Engineer: The target is a KTSC domain-containing protein from Bacteroidota: MQRIPLSSSRLASAGYDPATKTMEVEMHEGVIQYFDVPEEEFRKFLNAPSQGKHFYYYIEHNYECRKLEMA

The starting antibody Fv, numbered sequentially along each chain, is: VH: QVQLVESGPALVKPTQTLTLTCSFSGFSLDDVLILVSWIRQPPGKALEWLALINYNDRKLYSSSLKTRLTISKDTSKSQVVLTMTNMDPVDTATYYCARLTLDEEHMVGKTDLWGRGTLVTVSS VL: QPVLTQPPSASGTPGQRVTISCSGSSSNIGFTSVSWYQQVPGTAPKLLIYGNNLRASGVPDRFSGSKSATSASLAISGLQSEDEADYYCAASDLSTSLQRVFGGGTKLTVL

Backbone model:
């Protein structure tokens, strides 16, 4: 999944796959996948005045997720 | 006055379905900063998180109990309902509903309000 | 089996400082913030600490929290008899979709 760099202190990058409705966020400790995320939610996130706050309010606690097991 | 109150107490037989209602006042689930969760505590044992529901009807469940749990809300009645199927004696516990508040200043969630709890006993 | 490990008991005398440890992993304490709850027997839990070290409203400043790597600590200074209770740590866990996980609890006895 391609990820777009962000200027947030918490989130280094984020990406979205509309075919699987999967959002990925890169944090300092690794990459987290969020499942069943509507594409409209991801667009709102990208366009938010603060992507870190938008993530905290609307995404972080509201969707099933897993940590990607990568190097 | 800000509070949550669980229905019950309840006595159920093995295999029966438990339904618990959390009635709350002083806040609304239409608030993006507010979630309601259910947590249980078997006698003399640790707390165990069960489920939560948010303003937008998004629901999360304990991974180990997810096939047995259903959470729903009625915002107009200020109620959240938990249903747990196929009850077993090991499910005997005090069940709490609780408020998770998303703190804006520190951007950290806090479970800052608990109901008094309701005892659910599962016995033959 | 609790995901977070706490000592099952702790004790102190009035006026002393007591610490209660909470051991986790990189998937919980190492990634997310820690909360602490006080539970007087027969009552609901009460939030003491959230965000690792932030006191909840109405909590005396003799309660403090800290976190280092994958471990957390609750400190109670100036121990008082009403502090006798069970204490639980909690965090969200990445292996379970940020599901809230709790420690096994520590029974604090004030001697």
């Amino acid at each position: 999944m391609q990820r777009i760099p962000l200027s947030s202190s918490r989130l280094a990058s984020a990406g979205y796959d509309p075919a699987t409705k999967t959002m990925e966020v890169e944090m300092h400790e690794g990459v987290i996948q969020y499942f069943d995320v509507p594409e409209e939610e991801f667009r709102k996130f990208l366009n938010a005045p603060s992507q870190g706050k938008h993530f905290y309010y609307y995404i972080e606690h509201n969707y099933e997720c897993r940590k990607l097991e990568m190097a | 006055q800000v509070q949550l109150v669980e229905s019950g107490p309840a006595l159920v037989k093995p295999t029966q379905t438990l339904t618990l209602t959390c009635s709350f006042s002083g806040f609304s689930l239409d608030d993006v900063l507010i979630l309601v969760s259910w947590i249980r505590q078997p006698p003399g044992k640790a707390l165990e998180w069960l489920a939560l529901i948010n303003y937008n009807d998004r629901k999360l469940y304990s991974s180990s109990l997810k096939t047995r749990l259903t959470i729903s809300k009625d915002t107009s009645k200020s109620q959240v309902v938990l249903t747990m199927t196929n009850m077993d004696p090991v499910d005997t516990a005090t069940y709490y509903c609780a408020r998770l508040t998303l703190d804006e200043e520190h951007m950290v969630g806090k479970t800052d309000l608990w109901g008094r709890g309701t005892l659910v006993t599962v016995s033959s | 089996q609790p995901v977070l490990t706490q000592p099952p008991s702790a004790s102190g005398t009035p006026g002393q400082r007591v610490t209660i440890s909470c051991s986790g992993s990189s998937s919980n304490i190492g990634f997310t913030s820690v909360s602490w709850y006080q539970q007087v027997p027969g009552t609901a839990p009460k939030l003491l600490i959230y965000g690792n070290n932030l006191r909840a409203s109405g909590v005396p400043d003799r309660f403090s929290g800290s976190k280092s790597a994958t471990s957390a600590s609750l400190a109670i200074s100036g121990l008082q008899s009403e502090d006798e209770a069970d204490y639980y740590c909690a965090a969200s866990d990445l292996s379970t979709s940020l599901q809230r996980v709790f420690g096994g609890g520590t029974k604090l006895t004030v001697l």

Where do they meet?

Analyst: The site spans the target's helical residues K53 and Y56 to Y58, its H61 to E64 loop, and strand residues including I32, C65 and K67. VH covers the helix and loop, while VL reaches the strands. Every structure and binding effect here is computed, not measured.

Engineer: What does the mutant VH V32P/N54F/R58N/M107E do?

Analyst: Predicted binding is reduced, and no reliable pose emerges. In the parent sequence, VH N54 and R58 hydrogen-bond to target N62, VH V32 lies against target Y57 and Y58, and VH M107 against target K53 and Y56. Phenylalanine cannot make asparagine's side-chain bond and glutamate is a poor substitute for a greasy methionine, but no single swap can be blamed.

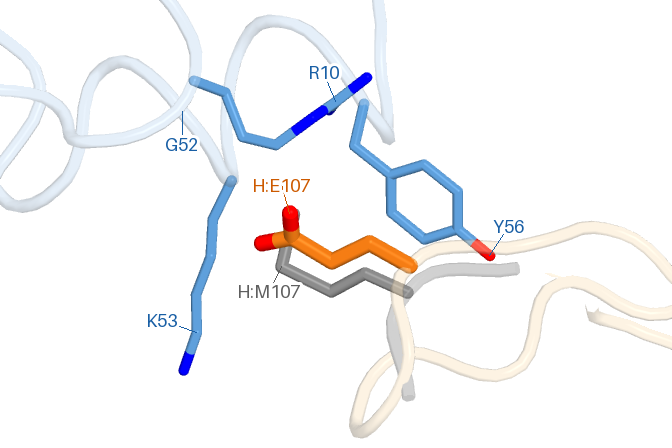
VH M107E, overlaid on the parent pose near target K53 and Y56, with the old side chain gray, the new one orange and target residues blue. Each close-up shows one of several predicted models, with close polar atoms joined by dashes; the text goes by what most predictions agree on, which may be fewer bonds.

Engineer: And VH Y55V/R58V/L102Q with VL L94E?

Analyst: The modelled interaction gets weaker, leaving the placement uncertain. The valines shorten side chains that reached target Y58, N62 and Y63. Polar residues also replace VH L102, beside target Y56 and H61, and VL L94, beside target I32 and K67. Lost nonpolar contact is a plausible cause.

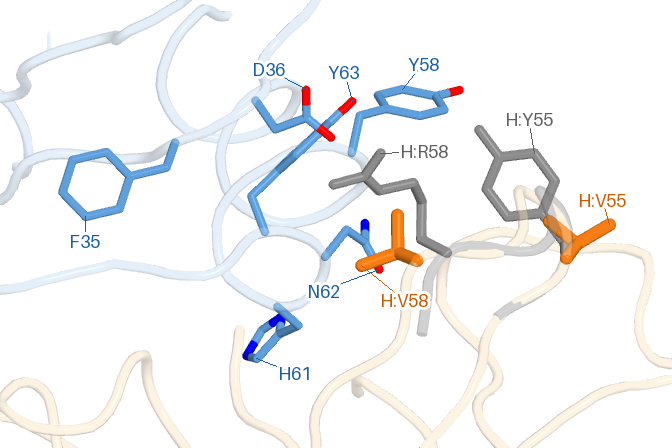
VH R58V and Y55V, overlaid on the parent pose near target Y58, N62 and Y63.

Engineer: What about VH L102I with VL F31L?

Analyst: This is expected to hurt, and the complex cannot be placed with confidence. Both swaps stay hydrophobic, so shape may matter. Isoleucine branches closer to the backbone than VH L102, and leucine lacks the ring that VL F31 sets against target M27, E29 and I32.

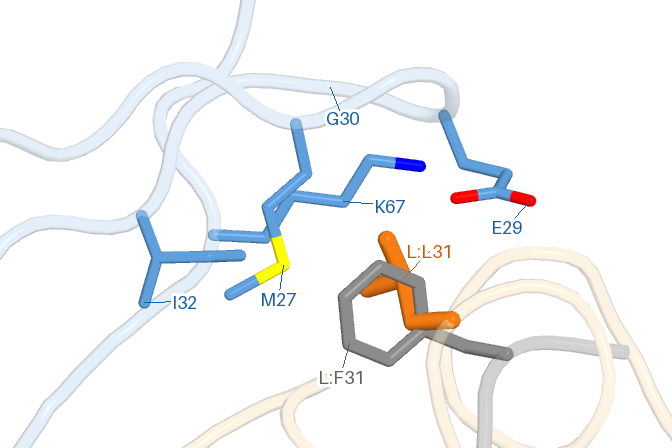
VL F31L beside target M27, E29 and I32.

Engineer: How does VH L52Y with VL F31N/L98H fare?

Analyst: Predicted binding is about the same. VL N31 gives up the ring's broader contact for a hydrogen bond to the target's E29 backbone. VL H98 leaves target C65, bonding to target Y34 and touching E60, while VH 52 still only grazes target H61. New bonds form to target K67, but VH loses some contact with target Y56, Y63 and E64. The gains and losses seem to cancel, and the parent sequence stays.

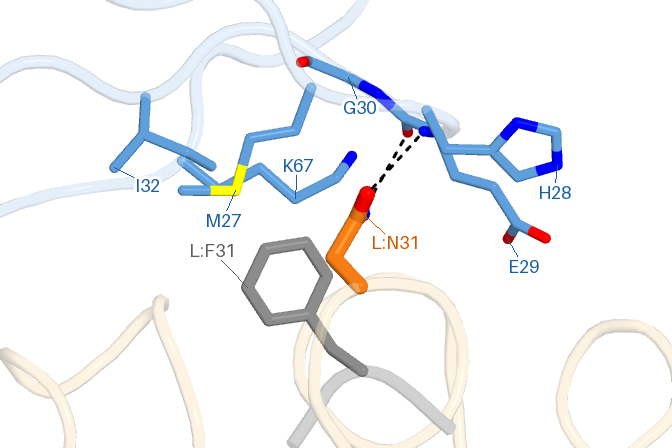
VL F31N beside target M27, E29 and I32.

Engineer: Suppose VL F31N/S97N/L98F comes with VH R58E?

Analyst: The modelled interaction weakens, with no dependable pose. VH R58E removes the group that bonded to the target's N62 backbone and puts a negative charge near target D36 and E64. VL S97 and L98 both contacted target C65, where larger residues may fit badly. VL F31N was tolerated in other company, which suggests the remaining swaps contribute.

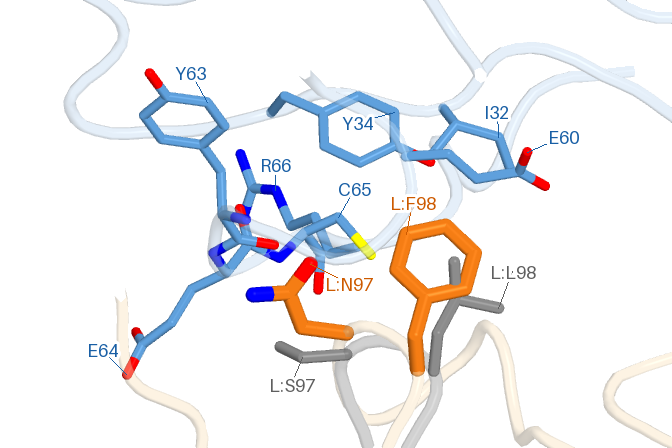
VL L98F and S97N, overlaid on the parent pose near target E64 and C65.

Engineer: What happens with VH L60P/D103I/V108I?

Analyst: Predicted binding drops, and the docking becomes uncertain. VH L60 rested against target Y63 and E64, while VH D103 and V108 bonded to target Y56 through their backbones. Isoleucine could make those bonds too, so altered loop shape or the proline's constraint may be responsible.

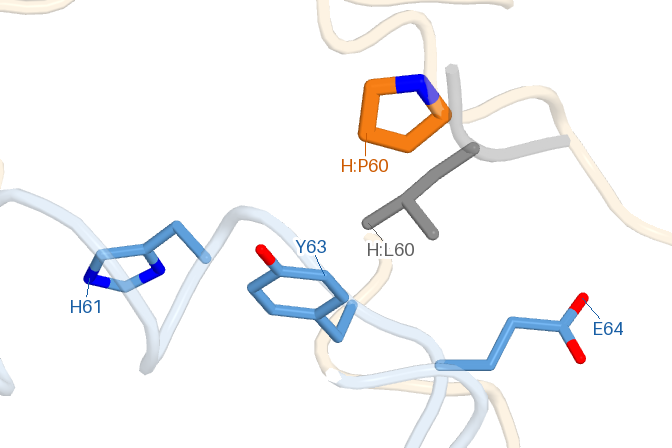
VH L60P beside target H61, Y63 and E64.

Engineer: And VH D103Y/M107L?

Analyst: Predicted binding is essentially unchanged. VH Y103 keeps the backbone bond to target Y56, and VH L107 stays against that ring while trading target K53 for R10. The pose shifts, adding polar links to target N62 and E64 but shedding contacts from VH L60, VH G109 and VL L98. Neither swap is kept.

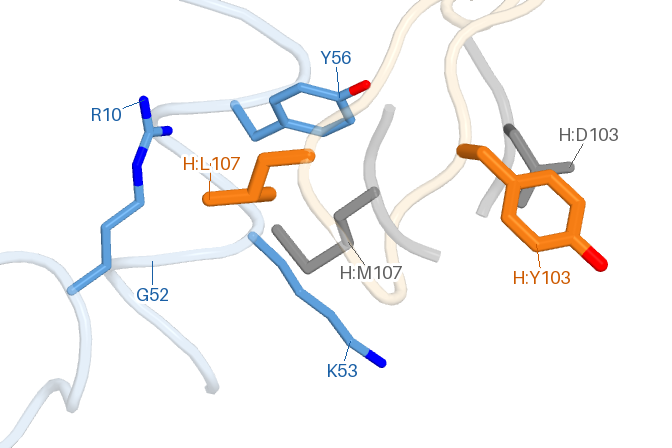
VH M107L and D103Y near target R10, K53 and Y56.

Engineer: What comes of VH V32I/R58W/E104D with VL L94K?

Analyst: The modelled interaction gets stronger, making this the parent sequence. VH I32 offers a larger hydrophobic side chain to target Y57 and Y58. VH W58 loses arginine's hydrogen bond but spreads across target H61, N62 and Y63. VH D104 touches target Y57 without the earlier bond, and VL K94 keeps target K67 but loses I32. Better packing may outweigh those losses, though no swap is isolated.

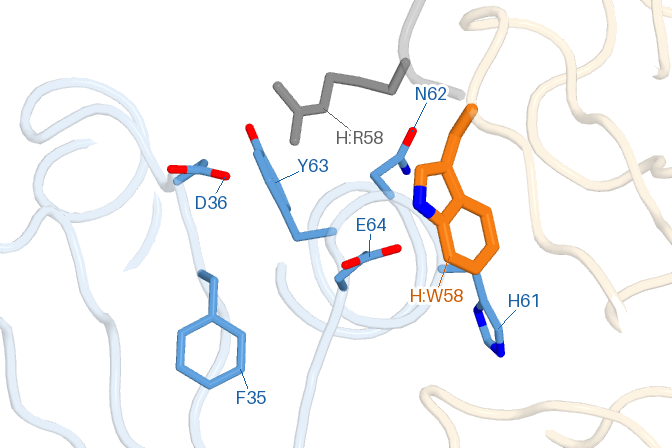
VH R58W beside target H61, N62 and Y63.

Engineer: How about VH I32T/L102N with VL S95P?

Analyst: Predicted binding is sharply reduced, and no trustworthy pose remains. Both VH swaps put polar groups where hydrocarbon met the target's rings, at Y56, Y57, Y58 and H61. VL S95 had no stable contact, but proline could reshape its loop.

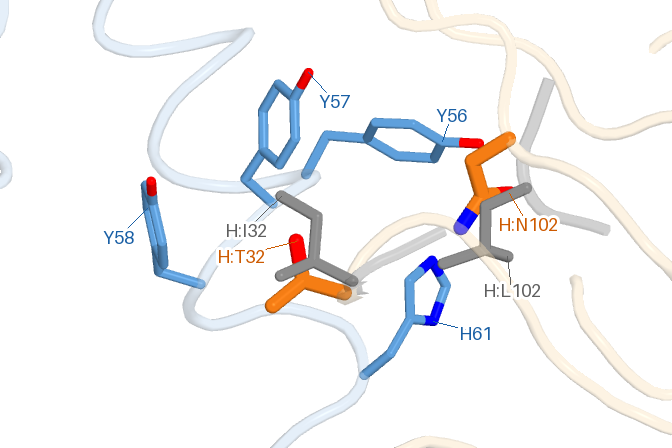
VH L102N and I32T near target Y56, Y57, Y58 and H61.

Engineer: And VH Y55H/L102P?

Analyst: This is expected to hurt badly, with the binding mode unresolved. VH Y55 only brushed target Y57, Y58 and N62 in this parent sequence. VH L102P is therefore the likelier culprit, since it removes the leucine against target Y56 and H61 and constrains the backbone, but that is an inference.

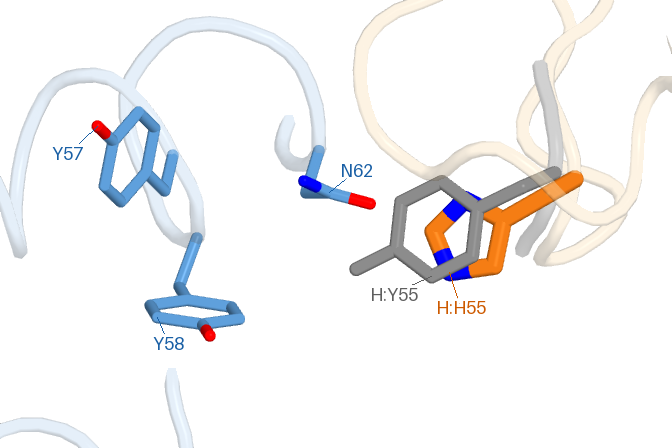
VH Y55H, overlaid on the parent pose near target Y57, Y58 and N62.

Engineer: What does VH W58R with VL K94L/Q99R give?

Analyst: Predicted binding is improved, and this becomes the parent sequence. Two swaps restore starting residues. VH R58 regains its bond to the target's N62 backbone, and VL L94 nestles against target I32, C65, R66 and K67, pairing backbones with K67. Leucine may suit that spot better than a lysine among positive charges. VH L60 and VL L98 also gain contact with target E64. VL R99 makes no lasting contact, so its role is unexplained.

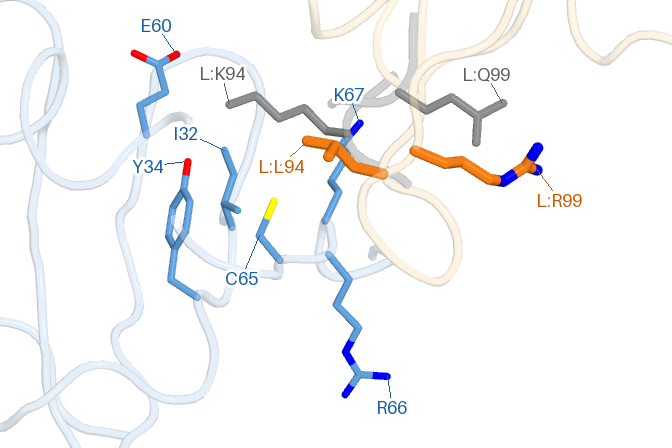
VL K94L and Q99R near target I32, C65, R66 and K67.

Engineer: What about VH M107T with VL L94S?

Analyst: The modelled interaction gets weaker. VH T107 still meets target Y56 but no longer K53. VL S94 keeps the backbone bond to target K67 while losing I32, C65 and R66. VL S97 gains bonds to target E64 and C65 as VL L98 loses them. The smaller side chains apparently cover too little surface.

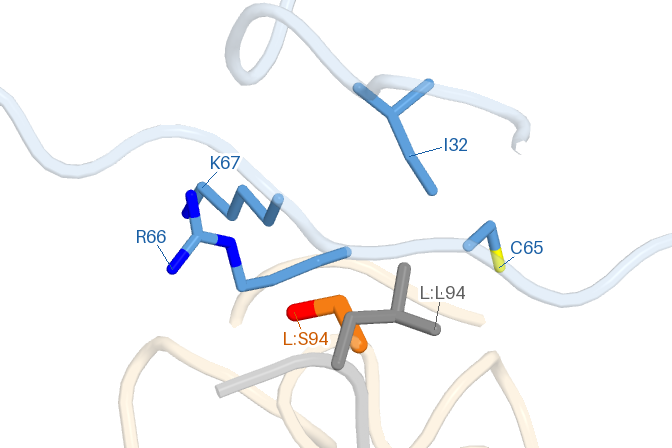
VL L94S beside target I32, C65, R66 and K67.

Engineer: And VH M107V with VL F31K/S97W?

Analyst: Predicted binding falls steeply, and no pose is convincing. Valine shortens the reach of VH 107 toward target K53 and Y56. Lysine replaces the VL F31 ring that lay against target I32 and K67, risking repulsion from the latter. Tryptophan may crowd target E64 and C65, which VL S97 only skimmed.

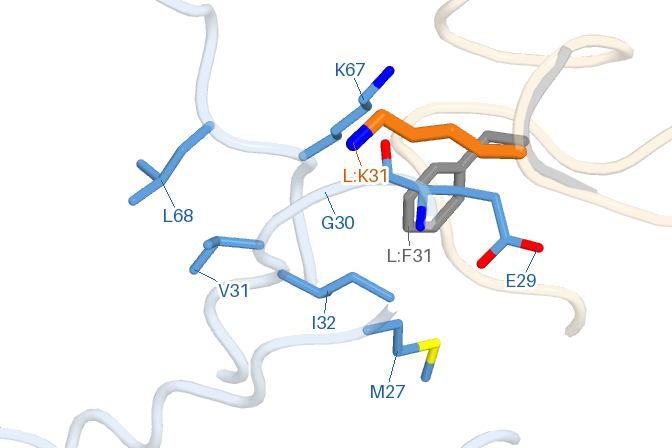
VL F31K, overlaid on the parent pose near target E29, I32 and K67.

Engineer: How does VH L100F/D104E do?

Analyst: It is expected to help, and both swaps carry forward. VH F100 reaches target H61, where leucine had no persistent contact. VH E104 touches and hydrogen-bonds to target Y57, as aspartate also did in this parent sequence. VH L102 adds contact with target Y57, and VH R58 bonds to the target's D36 backbone. The new ring contact is a plausible source of the gain.

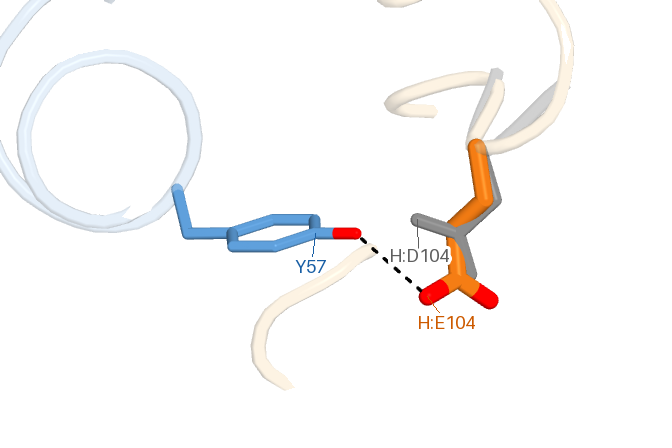
VH D104E beside target Y57.

Engineer: And VH F100V with VL R100K?

Analyst: Predicted binding is reduced. VH V100 loses the contact with target H61, VL K100 loses arginine's faint touch on the same residue, and VH L102 slips off target Y57. This supports a role for the phenylalanine, although both swaps came together.

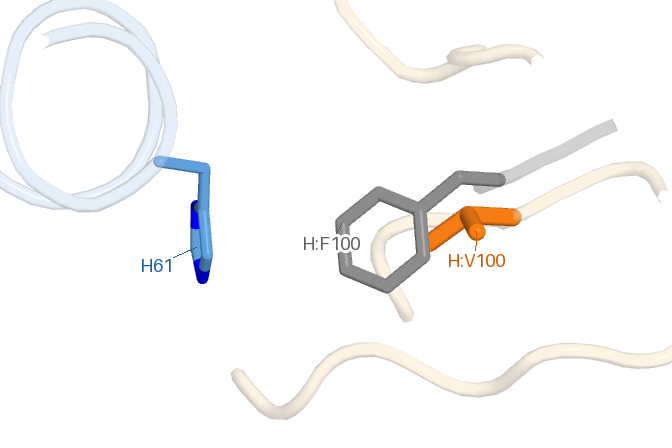
VH F100V beside target H61.

Engineer: Which design comes out best?

Analyst: The one carrying VH V32I/L100F and VL Q99R relative to the start. Its predicted binding is far stronger, and its modelled interface is confident: VH: QVQLVESGPALVKPTQTLTLTCSFSGFSLDDILILVSWIRQPPGKALEWLALINYNDRKLYSSSLKTRLTISKDTSKSQVVLTMTNMDPVDTATYYCARFTLDEEHMVGKTDLWGRGTLVTVSS VL: QPVLTQPPSASGTPGQRVTISCSGSSSNIGFTSVSWYQQVPGTAPKLLIYGNNLRASGVPDRFSGSKSATSASLAISGLQSEDEADYYCAASDLSTSLRRVFGGGTKLTVL

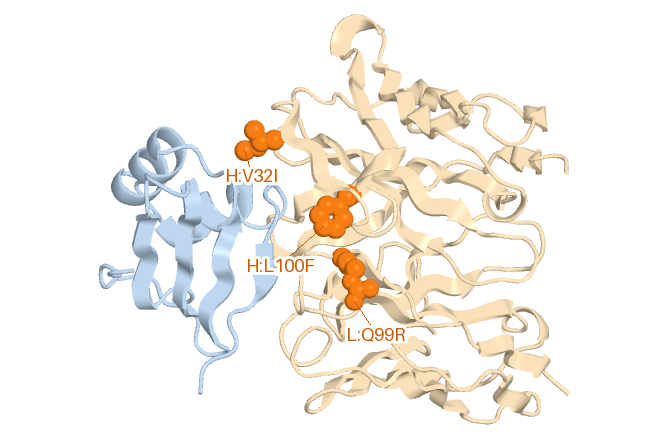
The final complex, with the target pale blue, the binder pale orange and side chains that differ from the start as orange spheres.

Engineer: So what does this target want from a binder?

Analyst: The predictions favor hydrophobic cover for its rings: isoleucine at VH 32 against target Y57 and Y58, phenylalanine at VH 100 against target H61, and leucine at VH 102 against target Y56, Y57 and H61. Every mutant replacing that leucine fares worse, though none changes it alone. VH 107 seems to need a long nonpolar side chain, methionine or leucine, beside target Y56.

Polar links surround that patch, from VH N54 to target N62, VH R58 to the target's backbone, VH E104 to target Y57, and the VH 103 and 108 backbones to target Y56. Along the strands, the predictions favor VL F31 by target I32, and leucines at VL 94 and 98 pairing backbones with target K67 and C65.

They argue against prolines at these VH contacts, small or polar replacements for the hydrophobic residues in VH, and short or acidic residues at VH 58. Those warnings all rest on combined swaps, so they are firmer as a pattern than for any single residue.